User: The target is CRISPR-associated endoribonuclease Cas2 from Phaeodactylibacter.

Target sequence: MTSYIISYDIGDDRLRDKVAALLQREGCTRVQKSVFFAPQFAIKELRALQAGLHALAGGKLAESDSILCVPVARKHLPTLLWEGASPGLEGTLKDRFHILI

Starting binder: SSQLEDLYNILRAKAIAGLERAGVSPEISEELLRQLEDAFRAGEEEPSLAKAIINLAGKFNEIMPEIRKLAQ

Folding the sequences together gives this model.
Amino acid sequence: MTSYIISYDIGDDRLRDKVAALLQREGCTRVQKSVFFAPQFAIKELRALQAGLHALAGGKLAESDSILCVPVARKHLPTLLWEGASPGLEGTLKDRFHILI
Amino acid sequence: SSQLEDLYNILRAKAIAGLERAGVSPEISEELLRQLEDAFRAGEEEPSLAKAIINLAGKFNEIMPEIRKLAQ
């Protein structure tokens, strides 16, 4: 399982809102305006997310648009808890990652 | 290079391409790129890599809408 930070920069308001809705539906937590956190996704969950993003935005992104998924190593996740991460992110880590020691 | 630096280089290249496409003046371009670099440098001092990535991506997402407005 791997965690991801998902950042998108989409000019079209309708497409941007649909991407945000998809990320929320797939279990991601908003951590900033256009940045989401995907906690400990199994390969099946990641594939569903990728397929959903492709179906929604594939071929529809403008040249200046982007969707970026950044993997986060497990060793960095506990540091977010100690640094007063957003309440949504903290709750997500507790719900999905409370047995790492 | 670190994962944070790799992300910064990608985001910087995208911002430069957007600035060039929009024809933004050198003075305004330097200011916006400086803001992105500042977020990267702050991230280098940040103990949490995930927080540094979130903040850098967040700054990029503030800058790109400004570039689009300048293209109009």

Reply: All structures and outcomes here are a model's predictions, plausible but never measured.

User: Would asparagine in place of the binder's Glu46, plus lysine in place of Arg68, be expected to raise or lower binding?

Reply: Lower it sharply, most likely, with no reliable pose left. Loop residue Glu46 has no steady contact, but Arg68, on helix 3, forms salt bridges with the target's Asp9 and Asp65. Lysine keeps the charge yet may bridge them less well.

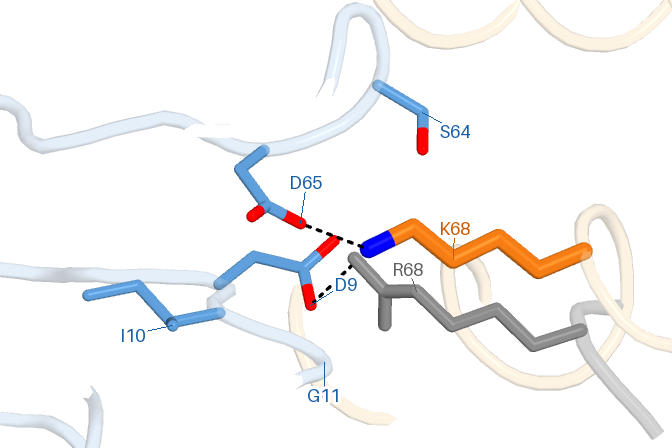
Lysine in place of Arg68 near the target's Asp9 and Asp65, with the old side chain gray, the new one orange and target residues blue. In every panel, a dashed line is a polar contact in that particular model; the text counts only contacts that most of the models share.

User: Tighter or looser with tyrosine in place of Ile10 and arginine in place of Lys14?

Reply: Tighter, the model predicts. On helix 1, Ile10 lacks a steady partner, whereas tyrosine packs against the target's Leu68 and Leu81. Arg14 keeps lysine's contact with target Ser66 and adds hydrogen bonds to the backbone of Ser64 and Asp65. The pose shifts, and either swap could be responsible. This becomes the baseline.

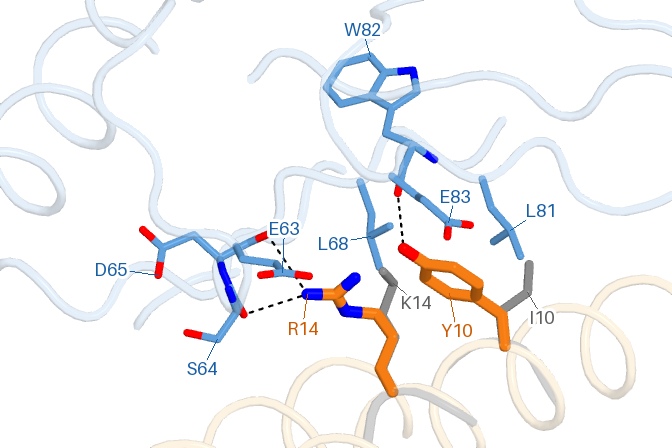
Tyrosine in place of Ile10 and arginine in place of Lys14, with target Ser64, Asp65, Leu68 and Leu81.

User: What is the expected affinity change with arginine in place of Ala50 and methionine in place of Gly58?

Reply: A large predicted decrease, with no trustworthy placement. On helix 3, Ala50 rests against the target's Val72, and Gly58 grazes its Gln32 and Val35. Either long replacement may crowd the interface.

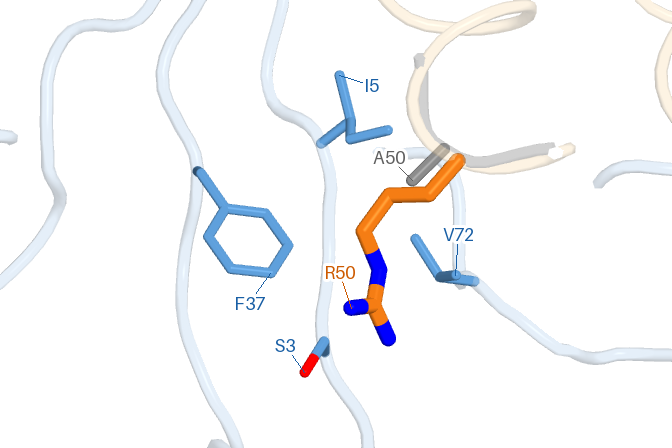
Arginine in place of Ala50, near target Ile5, Phe37 and Val72.

User: Is glutamate in place of Leu4, with glutamine in place of Asn61, harmful or helpful?

Reply: Very harmful in the model, which finds no convincing complex. Leu4 has no lasting target contact. Asn61 hydrogen-bonds to the target's Ser7 and the backbone of Ser34, so glutamine's extra carbon may misplace the amide.

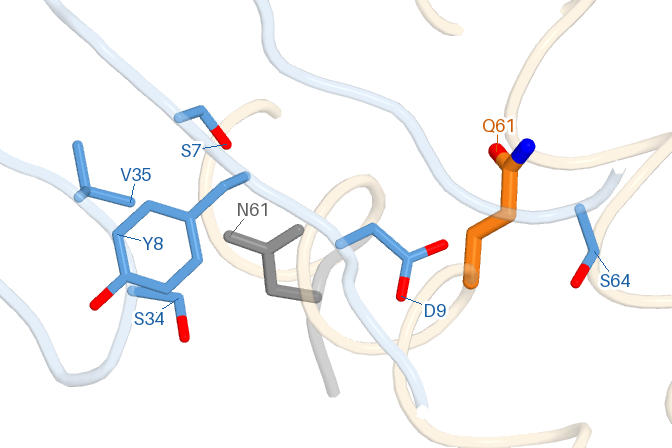
Glutamine in place of Asn61, near target Ser7 and Ser34.

User: Are glutamate in place of Gln35 and tyrosine in place of Phe60 predicted to make a weaker binder?

Reply: Yes, far weaker by prediction, and the docking becomes uncertain. Gln35, on helix 2, does not steadily engage the target. Phe60 lies against the target's Asp9, where an added hydroxyl may not fit.

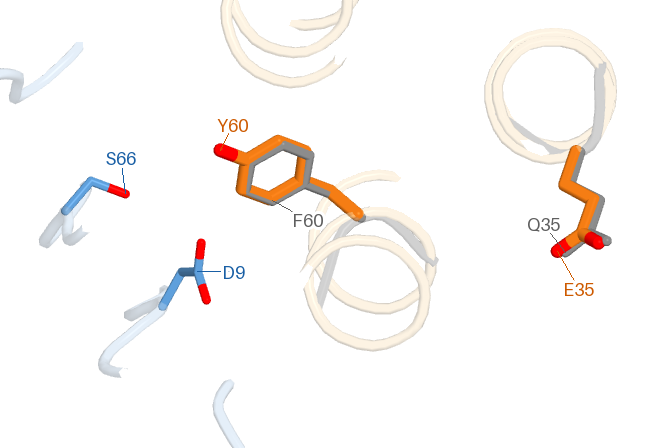
Tyrosine in place of Phe60 and glutamate in place of Gln35, with target Asp9 and Ser66.

User: How do arginine in place of Tyr10 and histidine in place of Ala57 alter the interaction?

Reply: The predicted interaction is greatly diminished, with no dependable pose. Tyr10 covers the target's Leu68 and Leu81, an oily patch ill suited to a charge. Ala57 just brushes target Ser7 and Val35, where a rigid, polar ring may also sit badly.

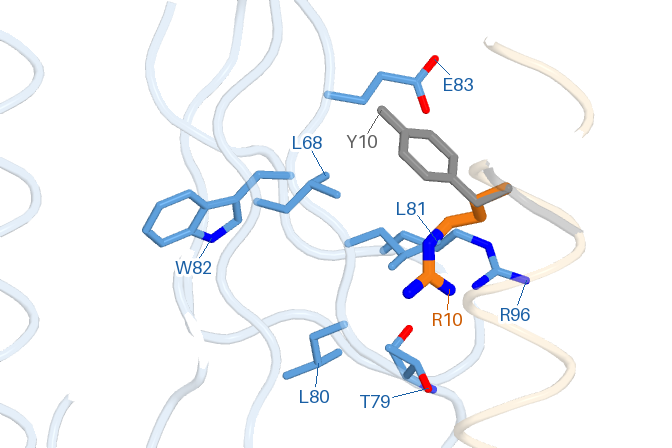
Arginine in place of Tyr10, near target Leu68 and Leu81.

User: Would leucine in place of Phe60 be expected to raise or lower binding?

Reply: It is predicted to lower it greatly, and the model can no longer place the binder. This swap stands alone, so position 60 matters. Leucine is also hydrophobic, suggesting that the flat ring's fit against target Asp9 is what counts.

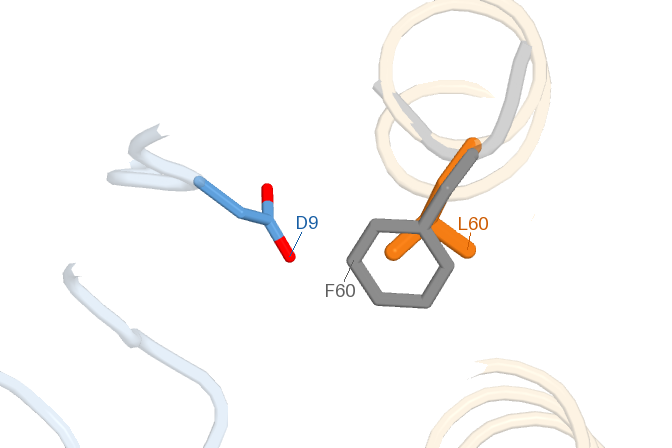
Leucine in place of Phe60, beside target Asp9.

User: Tighter or looser with proline in place of Leu49 and aspartate in place of Asn55?

Reply: Tighter, as modelled, giving a new baseline. The contacts don't explain it: neither residue at 49 holds the target steadily, and both at 55 only skim its Gln32. Proline often suits a helix's first turn, so it may stabilize helix 3.

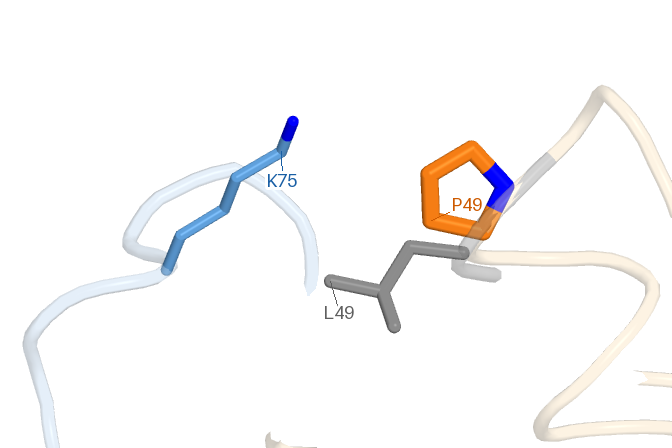
Proline in place of Leu49, near target Lys75.

User: What affinity change is expected with serine in place of Arg14 and aspartate in place of Ile53?

Reply: A steep computed decrease, leaving no credible pose. Serine is probably too short for Arg14's hydrogen bonds to target Ser66 and the Ser64 backbone. Aspartate puts a charge where Ile53 meets the target's hydrophobic Ile5 and Val70. Either could be costly.

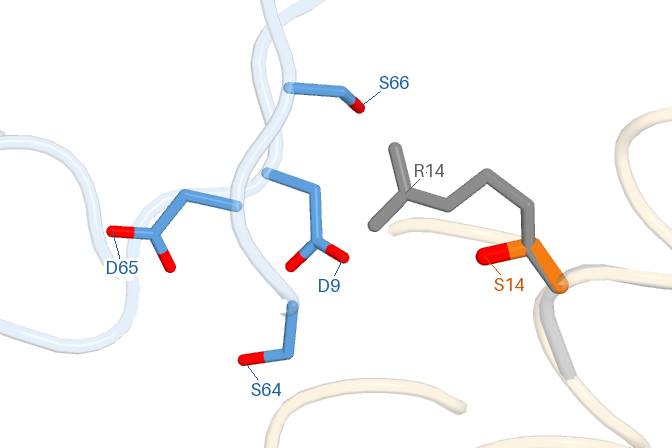
Serine in place of Arg14, near target Ser64, Asp65 and Ser66.

User: Harmful or helpful: lysine in place of Arg14 and leucine in place of Arg68?

Reply: Predicted to be very harmful, with the binding position unresolved. Leucine cannot make Arg68's salt bridges to target Asp9 and Asp65. The starting design docks with Lys14, so I suspect position 68 more.

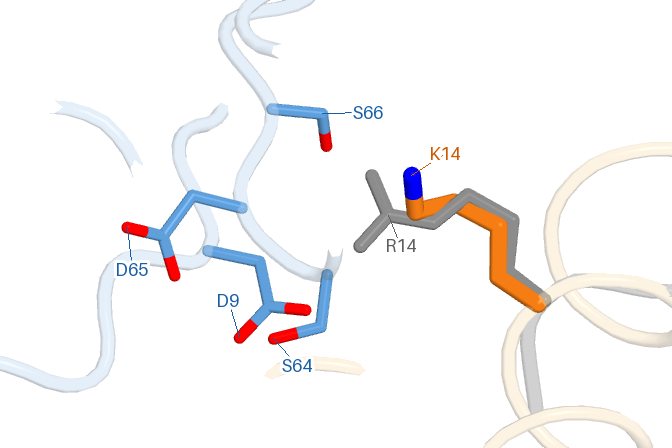
Lysine in place of Arg14, near target Ser64, Asp65 and Ser66.

User: Is the binder expected to be weaker with valine in place of Gly58 and lysine in place of Met64?

Reply: Yes, much weaker in the model, and no clear pose emerges. Valine adds bulk close to the target's Gln32 and Val35. Met64 leans on target Asp9, and although lysine might pair with that acid, any such gain fails to rescue the design.

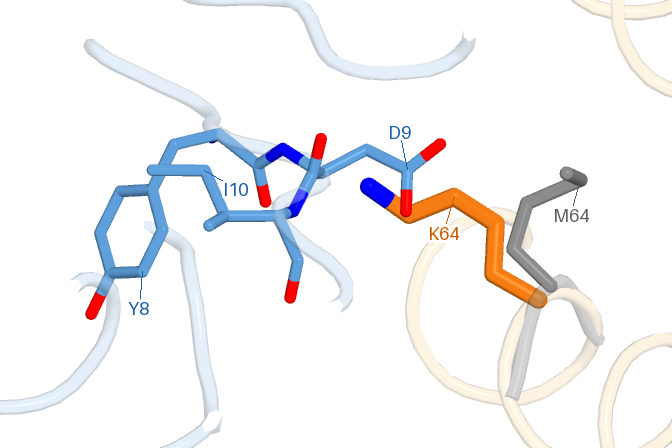
Lysine in place of Met64, near target Asp9 and Ile10.

User: How does methionine in place of both Ala50 and Ile54 alter the interaction?

Reply: It is heavily diminished in prediction, with no reliable docking. Ala50 lightly touches the target's Ile5 and Val72, while Ile54 nestles against its Ile5, Val31 and Gln32. These sites may prefer compact shapes to long, flexible chains.

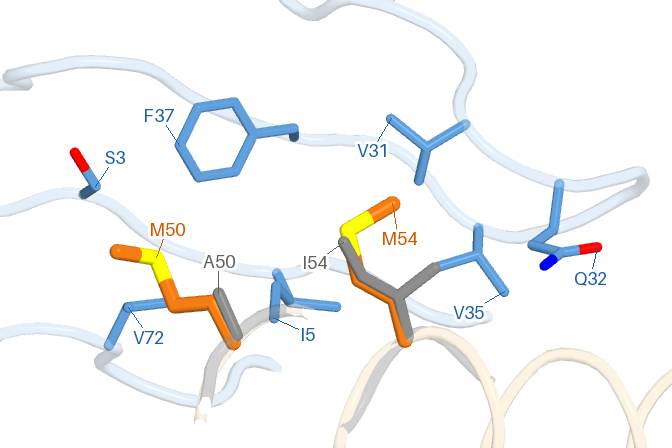
Methionine in place of Ala50 and Ile54, with target Ile5, Val31, Gln32 and Val72.

User: Would serine in place of Arg14, with tyrosine in place of Phe60, be expected to raise or lower binding?

Reply: Lower it a lot, the model predicts, leaving the pose in doubt. The design gives up arginine's reach to target Ser64 and Ser66 and alters the ring against Asp9. Both swaps appear in earlier unfavorable pairs, but neither is isolated.

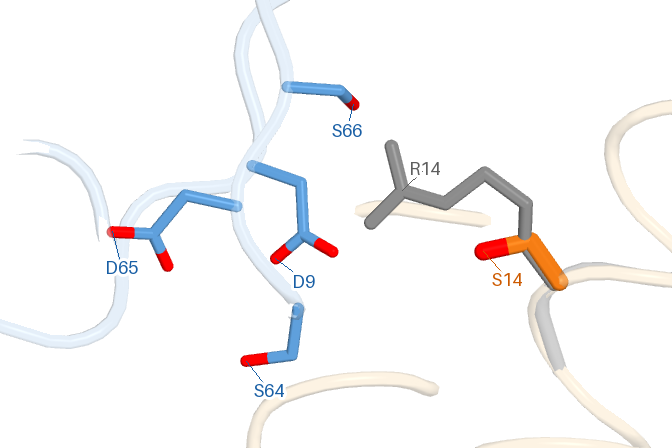
Serine in place of Arg14, with target Asp9, Ser64 and Ser66.

User: Tighter or looser with leucine in place of Ala57?

Reply: Tighter, by prediction. Alanine hardly reaches the target's Ser7 and Val35, whereas leucine packs against both, probably filling spare room over these strands. Its nonpolar surface may suit them better than the earlier histidine. The binder's Asn61 stops packing against target Ser34, but this still becomes the baseline.

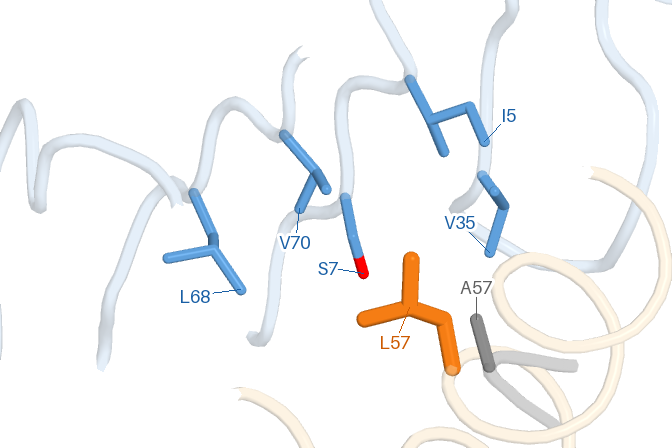
Leucine in place of Ala57, with target Ile5, Ser7 and Val35.

User: What is the expected affinity change with methionine in place of Tyr10 and lysine in place of Arg21?

Reply: A predicted decrease. Methionine still meets the target's Leu68, perhaps less fully than a ring. On helix 1, Lys21 trades arginine's packing on target Ser64 for a salt bridge with Glu63. The pose shifts, and the binder's Asn61 loses a hydrogen bond to the backbone of target Lys33.

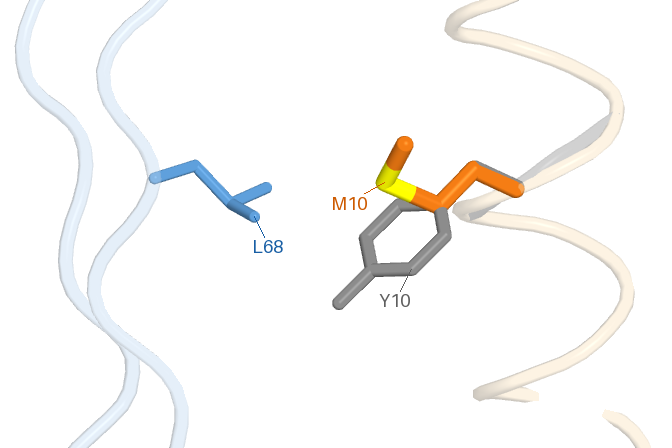
Methionine in place of Tyr10, beside target Leu68.

User: Is arginine in place of Tyr10, by itself, harmful or helpful?

Reply: Harmful, the model suggests. The contact with target Leu68 disappears and the pose moves, though the binder's Arg14 gains packing on target Ser66. The loss is milder than when histidine at 57 accompanied it, so histidine may have added damage, although the baselines differ.

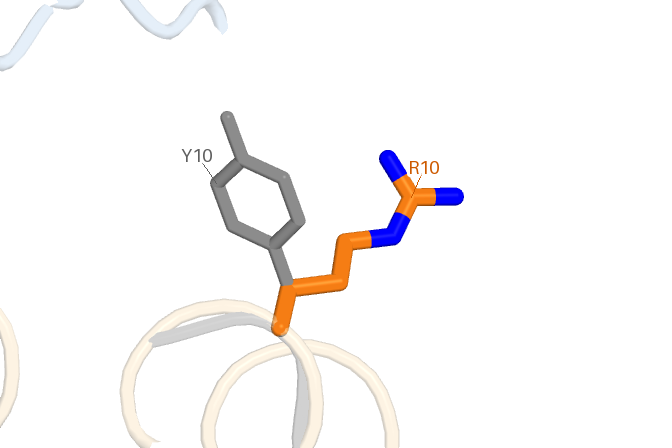
Arginine in place of Tyr10.

User: Are glutamate in place of Gln35 and proline in place of Ala50 expected to weaken the binder?

Reply: No, they are predicted to strengthen it, and both are kept. Ala50 only grazes target Ile5 and Val72, while proline's compact ring settles against Val72, His76 and Leu80. The binder's Gln3 also gains packing on target Val70. Position 35 still has no steady contact, so proline is the likelier cause. Glutamate's tolerance here also points to Tyr60 as the trouble in their earlier pairing.

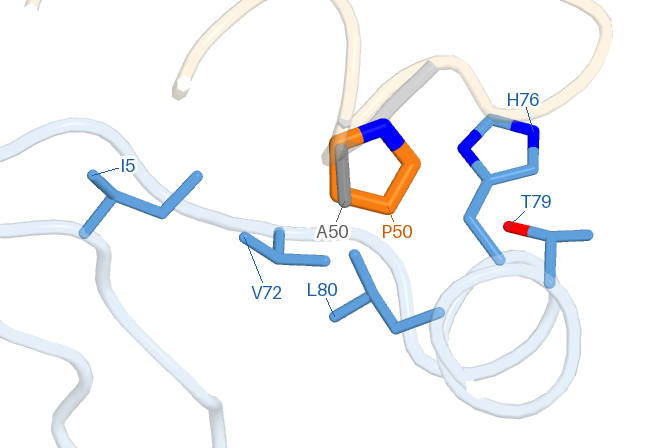
Proline in place of Ala50, with target Val72, His76 and Leu80.

User: Which design is best overall?

Reply: That last one, predicted to bind far better than the start. It carries Tyr10, Arg14, Glu35, Pro49, Pro50, Asp55 and Leu57.

Final binder: SSQLEDLYNYLRARAIAGLERAGVSPEISEELLRELEDAFRAGEEEPSPPKAIIDLLGKFNEIMPEIRKLAQ

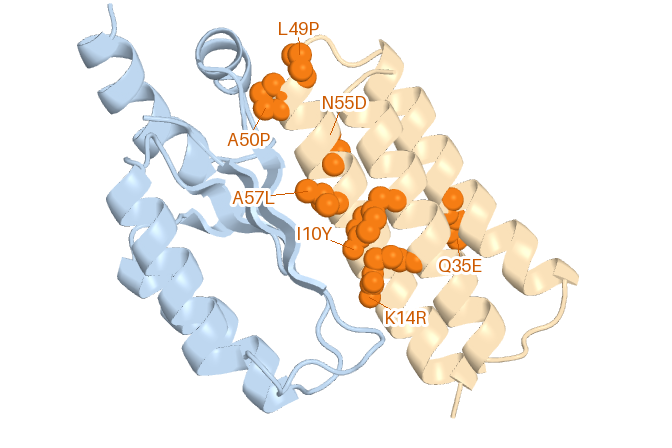
The final complex, with the target pale blue, the binder pale orange and side chains that differ from the start as orange spheres.

User: What does this target want from a binder?

Reply: The predictions favor a well-fitted hydrophobic face on helix 3: Pro50 against the target's Val72, His76 and Leu80, Ile53 and Ile54 around its Ile5, and Leu57 over its Ser7 and Val35. Further along, they favor the binder's Phe60 and Met64 against target Asp9, Asn61's short amide bonding to Ser7 and nearby backbone, and Arg68 bridging Asp9 and Asp65. On helix 1, they favor aromatic Tyr10 on target Leu68 and Arg14 reaching the backbone of Ser64 and Asp65.

They argue against charge at binder positions 10, 53 and 64, long chains at 50, bulk at 58, and even conservative swaps at 54, 60, 61 and 68. Only leucine at 57, leucine at 60 and arginine at 10 are tested alone, so the other preferences are inferred from paired swaps.